The target is a SnoaL-like domain-containing protein from Cytophagales.

Target sequence: MTTFLTGCTFVVLNPIKKFKSTKTMKTAKEIVMNYMQEVWVNRRVDAIDRYISPQTFIQHNPNLDNGREALKQFLPYLFGTIMPQGSWEVKRVIAENDLVVVHSLAVAASGHRGTAVVDIFRVDDNQIVEHWDLSHEVPDTTRSGNPIV

Starting binder sequence: MRRETKAERSLRRVIEEARRRGLGEEVEAILRARRGSSPLEVLDALREEMIEKNHASIFMNAYPPPD

Folding the sequences together gives this model.
Amino acid sequence: MTTFLTGCTFVVLNPIKKFKSTKTMKTAKEIVMNYMQEVWVNRRVDAIDRYISPQTFIQHNPNLDNGREALKQFLPYLFGTIMPQGSWEVKRVIAENDLVVVHSLAVAASGHRGTAVVDIFRVDDNQIVEHWDLSHEVPDTTRSGNPIV
Amino acid sequence: MRRETKAERSLRRVIEEARRRGLGEEVEAILRARRGSSPLEVLDALREEMIEKNHASIFMNAYPPPD
């Protein structure tokens, strides 16, 4: 099944021009999606340095200090101790200008319902520079029957 | 005044969050069962209980690692 990539991409009349311009057209959404994939989904903590600014990382989580080094110190504990057999799945990504909202399901152990997480990032000069988050345990049921993730 | 260790700070913050979520009885039961234990031992017991009760998010919410 090759139609999705070829159908969408090869409509452009000048593929060299299109592909070269995309190198300068990284969106905040693309940066945050790649960050989430490498660091949170694949657990590559060292990849933080490719995405988060070394000069500015304003942290609004009440349990972390500012700066990417604080996050780099926390994640090995999260991945190694809290959820060694867990998983992180990105569900929805919404972006407007320099702000990106990521809706995820984080599961700490097999058989658990998990936690819905909403992260908000601000991107400046192709680097993540600010972060907020909120979370809610996934309940057994909902009134509607629809899951919260 | 003695400086709070990383483990003591983490324990205090985990206890505060668990209480705010209405898990005070669970916290008090663990604290009673672990009287005299180190902050790290109490954190481990809280972590196991919170994960079992599907409240792992208390620990996922980036509290300071104990060391």
């Amino acid at each position: 099944m090759t139609t999705f990539l070829t159908g969408c991409t090869f409509v452009v009349l000048n593929p060299i021009k299109k592909f070269k311009s995309t190198k300068t057209m990284k969106t905040a959404k693309e940066i945050v999606m790649n960050y989430m994939q490498e660091v949170w989904v694949n657990r590559r903590v060292d990849a933080i340095d490719r995405y988060i600014s070394p000069q500015t990382f304003i942290q609004h989580n009440p349990n972390l200090d500012n700066g990417r080094e604080a996050l780099k110190q926390f994640l090995p504990y999260l991945f190694g101790t809290i959820m060694p057999q867990g998983s992180w799945e990105v569900k929805r990504v919404i972006a407007e200008n320099d702000l990106v909202v990521v809706h995820s399901l984080a599961v700490a152990a097999s058989g658990h319902r998990g936690t819905a997480v909403v992260d908000i990032f601000r991107v400046d000069d192709n680097q993540i520079v600010e972060h907020w988050d909120l979370s809610h345990e996934v309940p057994d049921t909902t009134r509607s029957g629809n899951p919260i993730v | 005044m003695r400086r709070e260790t990383k483990a003591e700070r983490s324990l205090r913050r985990v206890i505060e969050e668990a209480r705010r979520r209405g898990l005070g009885e669970e916290v008090e039961a663990i604290l009673r069962a672990r009287r005299g234990s180190s902050p790290l031992e109490v954190l481990d017991a809280l972590r196991e209980e919170m994960i079992e009760k599907n409240h792992a998010s208390i620990f996922m919410n980036a509290y300071p690692p104990p060391d």

All structures and outcomes here come from computation, and none has been measured in an experiment.

## Variant 1: R47->E, N54->V

Binder R47, in helix 3, rests against target T81 and I82. Binder N54, in the following loop, hydrogen-bonds to the backbone of target R113, G114 and V138. The predicted call on R47->E with N54->V: worse. No reliable bound arrangement emerges. Valine cannot make asparagine's side-chain hydrogen bonds, a plausible cause, but the charge reversal at 47 may also contribute. The starting design remains the template.

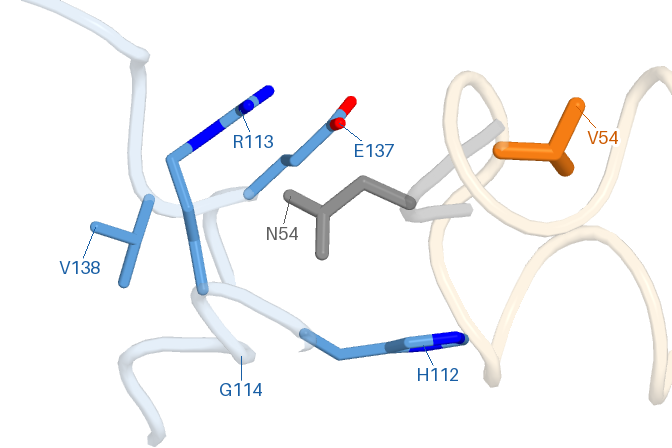
N54->V beside target H112, R113, G114, E137 and V138, with the old side chain gray, the new one orange and target residues blue. Only one of the repeated predictions is pictured each time, with dashes for its possible hydrogen bonds; a bond that most other predictions lack is treated as absent in the text.

## Variant 2: I51->V, M60->V

Binder I51, in helix 3, makes a backbone hydrogen bond to target H112, while M60, in helix 4, lies against target L78, M83, A106 and A108. With I51->V and M60->V, the binder's predicted hold on the target tightens greatly.

V51 keeps the backbone bond, V60 meets target F74, and binder Y63 gains target L64 and F74. Binder N54 loses its bond to target R113, binder S57 leaves target T115, and binder N61 loses its backbone bond to target N63. Smaller side chains may let the binder settle with Y63 on a hydrophobic patch, though neither mutation is tested alone. This becomes the template.

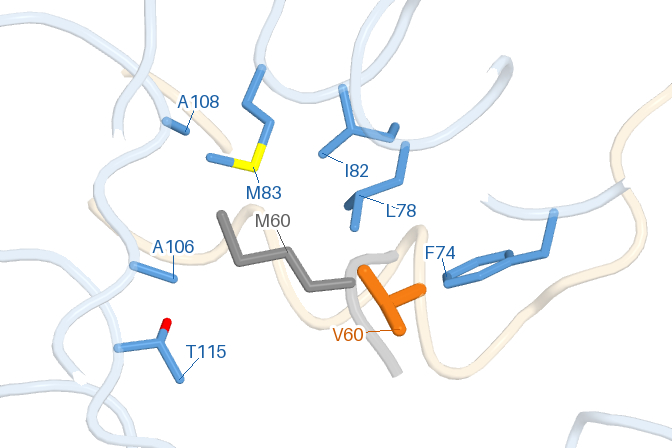
M60->V with target F74, L78, I82, M83, A106, A108 and T115.

## Variant 3: N61->D

Binder N61, in helix 4, now only grazes target N63. It would seem that N61->D leaves predicted affinity higher. D61 makes the same faint contact, and binder N54 regains its hydrogen bond to the backbone of target R113. Aspartate keeps the size and adds a negative charge, which may act indirectly on how the binder sits. D61 joins the template.

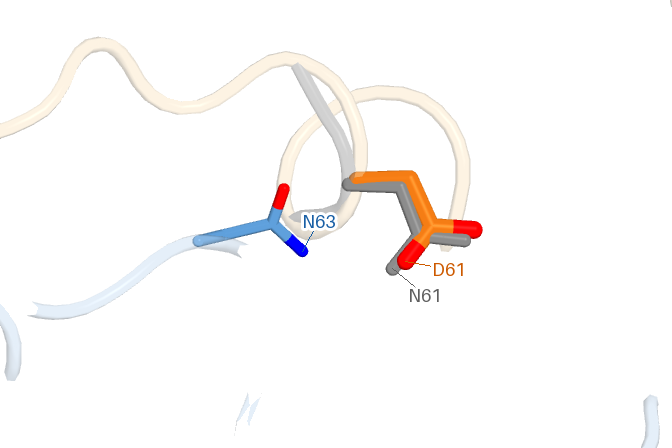
N61->D next to target N63.

## Variant 4: R34->A

Binder R34, in helix 2, has no lasting contact with the target. In mutant R34->A, predicted binding is about preserved. A34 makes no stable contact either, and alanine suits a helix, so the interface probably has little to lose or gain. The template keeps R34.

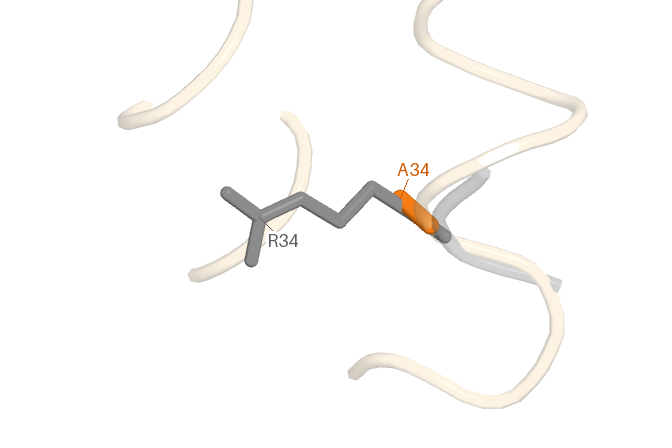
R34->A, with no target residue near enough to draw.

## Variant 5: D61->M

Binder D61 sits at the fringe of the interface, brushing target N63. The predicted call on D61->M: far worse. M61 brushes the same residue, so the contacts do not explain the drop. A long hydrophobic side chain may be a poor replacement for a short, charged one at this polar edge. D61 stays.

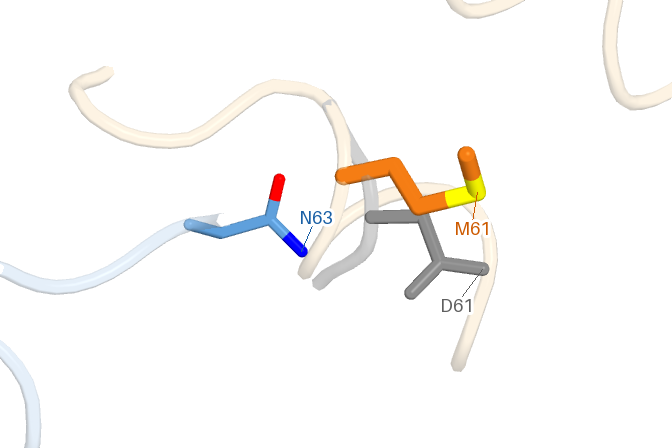
D61->M next to target N63.

## Variant 6: R21->P, F59->P

Binder R21, in helix 1, forms a salt bridge with target E137, and F59, in helix 4, leans on target I82. With R21->P and F59->P, the predicted hold loosens sharply. The binder has no dependable placement on the target. Proline lacks the backbone NH used in helical hydrogen bonding, and these mutations also remove a positive charge and an aromatic ring, so either could be responsible. Neither is kept.

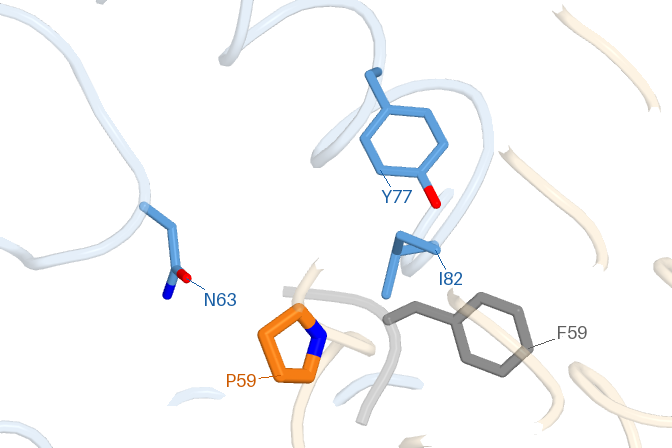
F59->P, overlaid on the template's pose, with target N63, Y77 and I82.

## Variant 7: F59->Y

This mutation adds a hydroxyl to the binder ring that contacts target I82. It would seem that F59->Y leaves predicted affinity much lower. Y59 still meets I82, and binder V51 even gains contact with target A108, so no lost contact accounts for the result. One possibility is that the hydroxyl is costly to bury in a hydrophobic site without a partner. F59 stays.

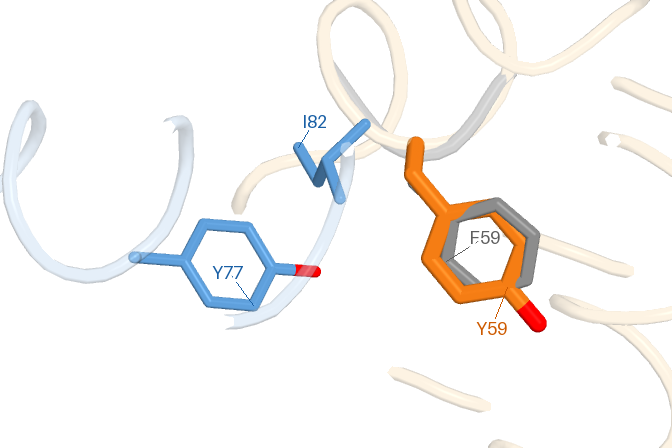
F59->Y with target Y77 and I82.

## Variant 8: N54->H, P66->Y

Binder N54 bonds to the backbone of target R113, G114 and V138, and P66, in the C-terminal loop, touches target D65. In mutant N54->H, P66->Y, predicted binding is greatly diminished. The complex cannot be modelled with confidence. Histidine can form hydrogen bonds, but its ring may not match the geometry of asparagine's small amide. The tyrosine's share is unknown, and the template is unchanged.

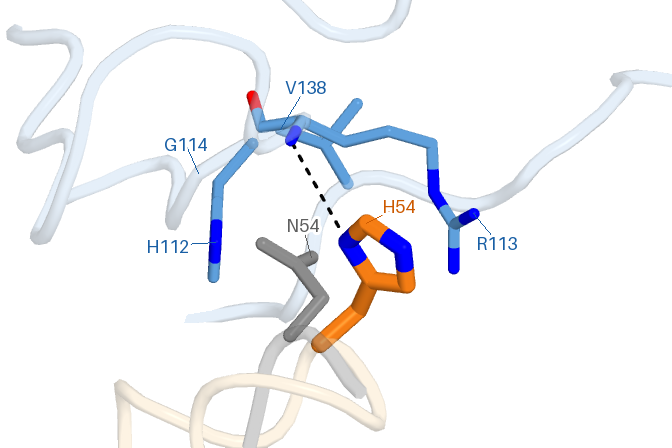
N54->H with target H112, R113, G114 and V138.

## Variant 9: N54->Y, Y63->S, P66->H

Binder N54 and P66, with the contacts just described, change again, along with Y63, a loop residue lying on target L64, F74 and Y77. The predicted call on N54->Y, Y63->S and P66->H: far worse. No trustworthy pose is found. Tyrosine may be too bulky for the backbone site at 54, and serine is too small to cover the patch beneath 63, but the effects cannot be separated. None is carried forward.

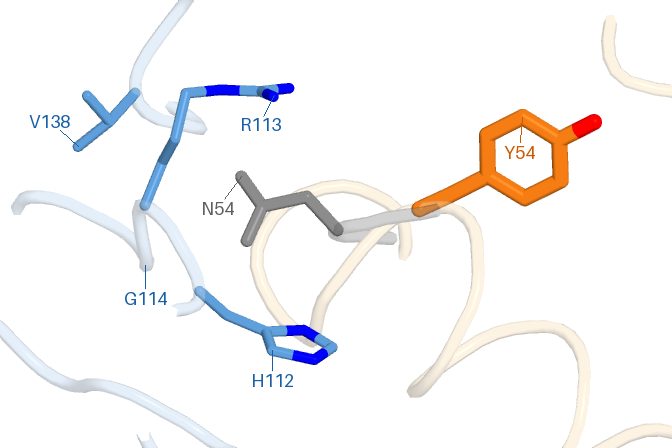
N54->Y, overlaid on the template's pose, with target H112, R113, G114 and V138.

## Variant 10: F59->S

Binder F59, the ring against target I82, becomes a small polar residue. With F59->S, the predicted hold loosens greatly. This single mutation is enough to leave the binder's position uncertain. Serine offers almost no nonpolar surface, and together with the tyrosine result this suggests that the site favors a large side chain without a polar group. F59 is retained.

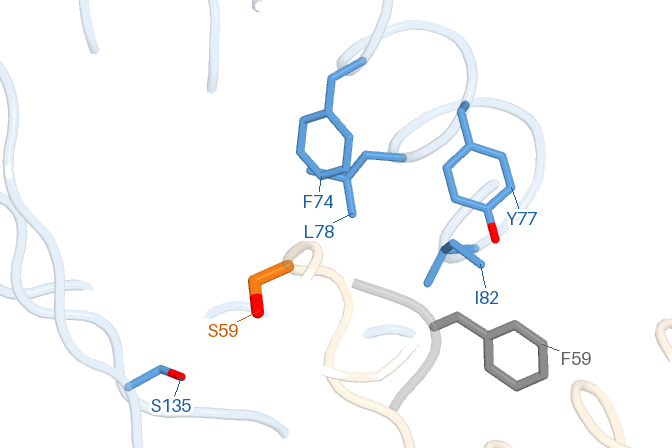
F59->S, overlaid on the template's pose, with target F74, Y77, L78, I82 and S135.

## Variant 11: V60->Q, D61->A

Binder V60 contacts target F74, and its neighbor D61 skims target N63. It would seem that V60->Q with D61->A leaves predicted affinity lower.

Q60 keeps F74 and hydrogen-bonds to target N61, while A61 still skims target N63. Binder F59 adds a backbone hydrogen bond to target Y77, and binder P65 comes to rest on that same residue. The extra contacts may not repay the cost of a polar group beside F74 or the loss of the aspartate. The template keeps V60 and D61.

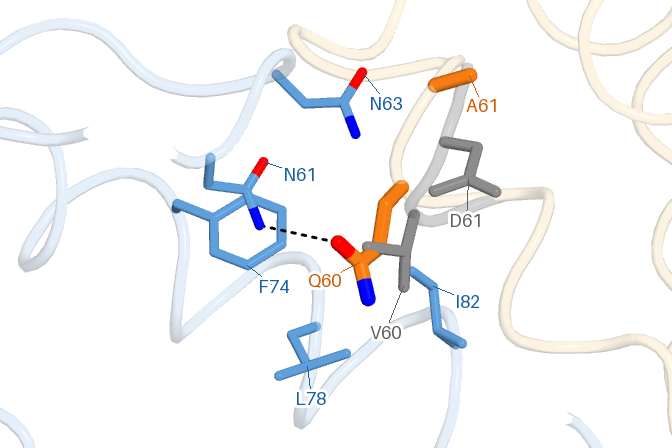
V60->Q and D61->A with target N61, N63, F74, L78 and I82.

## Variant 12: D61->Q

Binder D61, in marginal contact with target N63, becomes a longer, neutral amide. In mutant D61->Q, predicted binding is diminished. Q61 is just as marginal, so the contacts again offer no explanation. Asparagine, methionine and glutamine all rank below aspartate here, which suggests that its charge, perhaps with its short reach, is what helps. D61 stays.

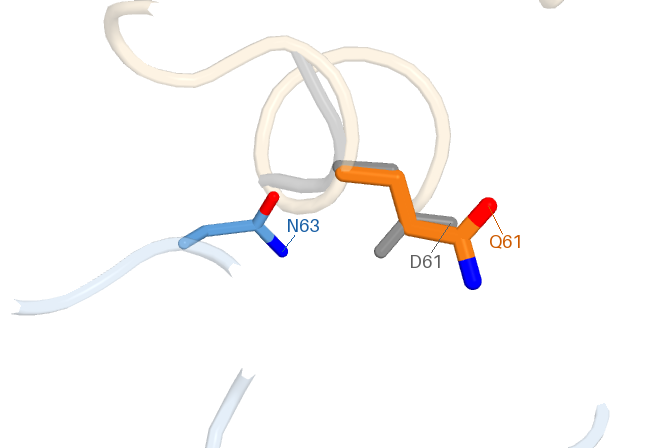
D61->Q next to target N63.

## Variant 13: R21->L, R47->P, Y63->W

Binder R21 pairs with target E137, R47 touches target T81, and Y63 covers target L64, F74 and Y77. The predicted call on R21->L, R47->P and Y63->W: far worse. No convincing complex results. Leucine cannot form the salt bridge, proline may disrupt helix 3, and tryptophan may not fit where tyrosine does. Any of these could be the cause, and all are dropped.

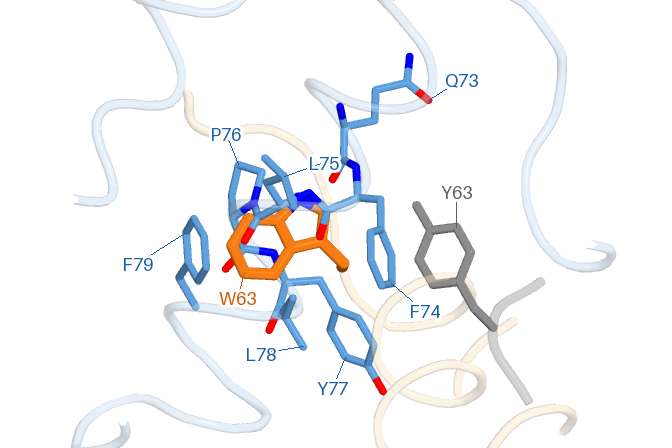
Y63->W, overlaid on the template's pose, with target Q73, F74, L75, P76, Y77, L78 and F79.

## Variant 14: E52->N, K53->I, D61->Q

Binder E52 and K53, in helix 3, lightly touch target H112 and R113 respectively, as D61 does target N63. With E52->N, K53->I and D61->Q, the predicted hold loosens sharply. The binding pose becomes unreliable. D61->Q alone causes a smaller drop, so the other mutations probably add to it, perhaps by disturbing the helix end leading into binder N54. The template stands.

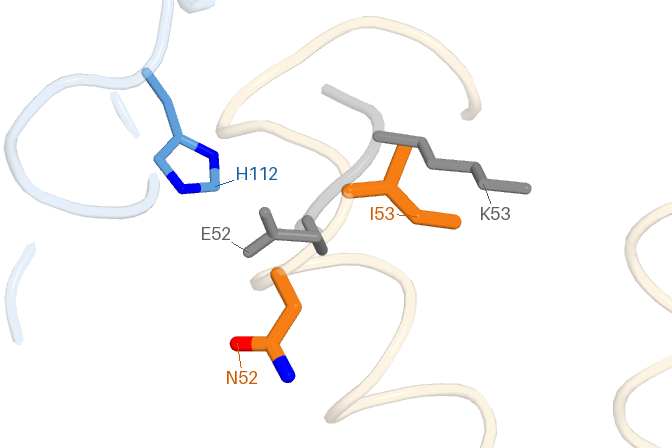
E52->N and K53->I, overlaid on the template's pose, with target H112.

## Variant 15: F59->V

Binder F59 trades its ring on target I82 for a short, branched hydrophobic side chain. It would seem that F59->V leaves predicted affinity much lower. V59 still reaches I82, and binder V60 now touches it too. Nonpolar character alone appears insufficient: with tyrosine and serine also ranking far lower, the site probably favors both the size and the unsubstituted ring of phenylalanine. F59 stays.

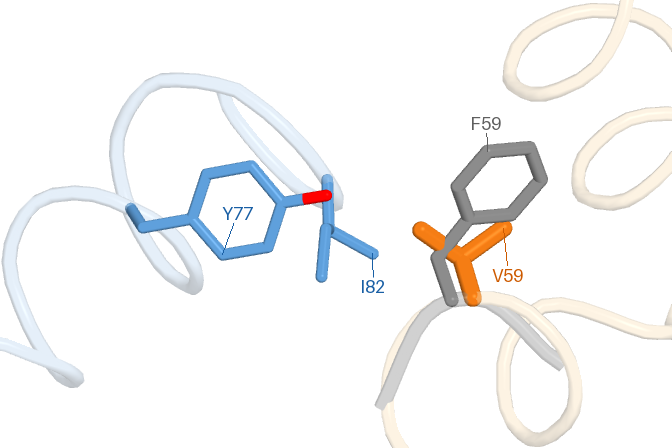
F59->V with target Y77 and I82.

## Variant 16: E48->K, I58->V, P64->T

Binder E48 in helix 3, I58 in helix 4 and P64 in the C-terminal loop all lack a steady target contact. In mutant E48->K, I58->V, P64->T, predicted binding is enhanced. The new residues lack one too, and binder V60 eases away from target F74, so the contacts do not explain the gain. An effect on the binder's own shape or charge is possible, with no single mutation isolated. This becomes the template.

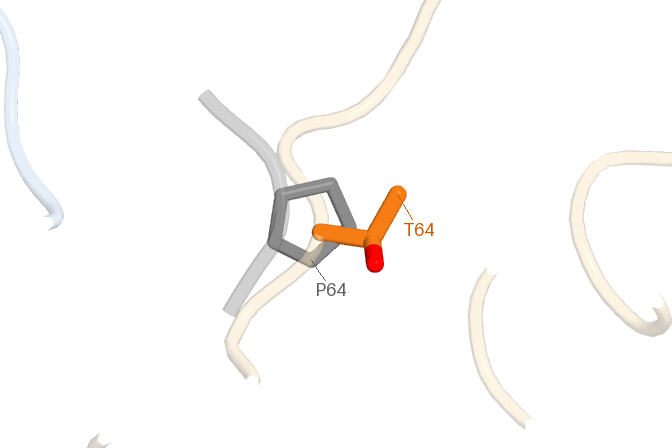
P64->T, with no target residue within drawing distance.

## Variant 17: E52->Y

Binder E52 only just reaches target H112. The predicted call on E52->Y: worse. Y52 makes equally little contact, so the larger ring gains no evident packing. Losing a negative charge near target H112 and R113 might matter, but the contacts do not show a cause. E52 stays.

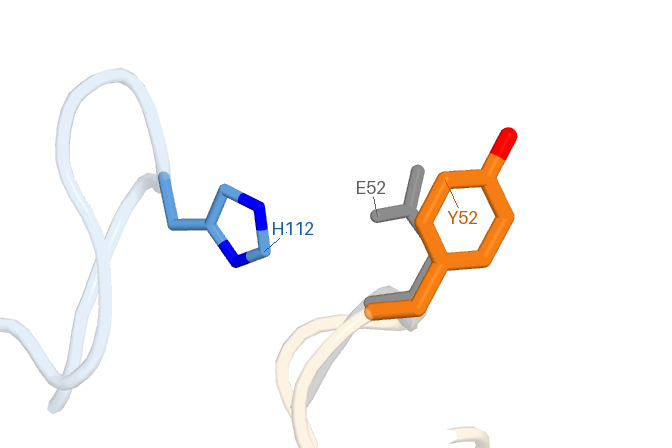
E52->Y next to target H112.

## Variant 18: V51->I, V60->M, Y63->F

Binder V51 makes its backbone bond to target H112, V60 grazes target N63, F74 and L78, and Y63 lies on target L64, F74 and Y77. With V51->I, V60->M and Y63->F, the predicted hold loosens greatly.

I51 keeps the bond and adds target I82, M60 meets target L78, and F63 keeps the tyrosine's partners. Restoring the starting residues at 51 and 60 mirrors variant 2, supporting a preference for the smaller pair, although the missing hydroxyl at 63 may contribute. The template is unchanged.

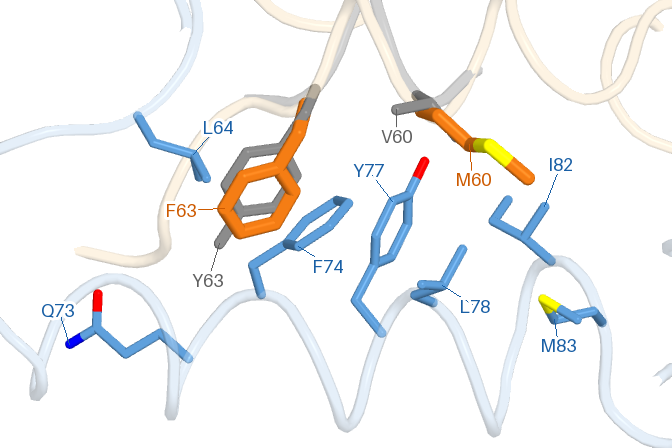
Y63->F and V60->M with target L64, Q73, F74, Y77, L78, I82 and M83.

## Variant 19: A56->K

Binder A56, in helix 4, is in slight contact with target I82 and A108. It would seem that A56->K leaves predicted affinity much lower. The binder can no longer be placed with confidence. Alanine probably occupies a tight, nonpolar space that cannot accommodate a long, charged side chain. A56 stays.

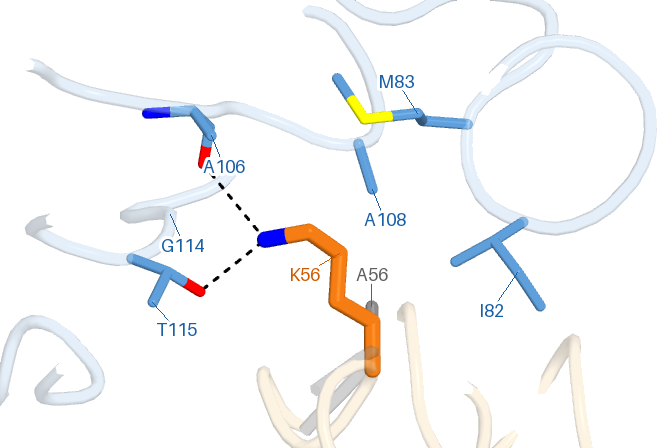
A56->K with target I82, M83, A106, A108, G114 and T115.

## The resulting design

The best design is variant 16, carrying E48->K, I51->V, I58->V, M60->V, N61->D and P64->T. Its predicted binding is far better than that of the start, and its interface is modelled with confidence.

Final binder sequence: MRRETKAERSLRRVIEEARRRGLGEEVEAILRARRGSSPLEVLDALRKEMVEKNHASVFVDAYTPPD

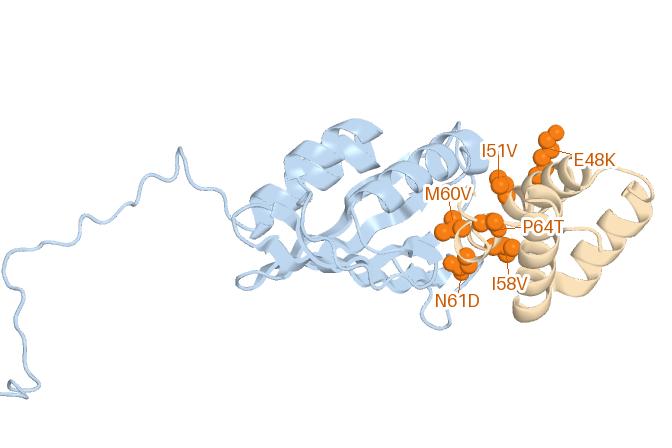
The whole final complex, with the target pale blue, the binder pale orange and side chains that differ from the start as orange spheres.

## What the predictions favor

On the target's hydrophobic surface, the predictions favor phenylalanine at binder 59 against target I82, with binder R47 alongside on target T81 and I82, and binder Y63 across target L64, F74 and Y77. The evidence is most direct at 59, where tyrosine, serine and valine each rank far lower.

The polar side of the modelled interface uses binder N54 to bond to the backbone of target R113, G114 and V138, and the backbone of binder V51 to bond to target H112. Target E137 takes a salt bridge from binder R21 and hydrogen bonds from binder H55 and S57. Every variant replacing binder R21, R47, N54 or Y63 ranks lower, but always with other mutations present, and H55 and S57 are untested.

Around these contacts, the predictions favor compact binder residues: valines at 51 and 60 as a pair, alanine at 56 and aspartate at 61. They disfavor a long, charged side chain at 56, neutral replacements at 61, tyrosine at 52 and, less certainly, proline within the helices. Added contacts do not by themselves improve predicted binding, and residues with little direct contact can still shift it.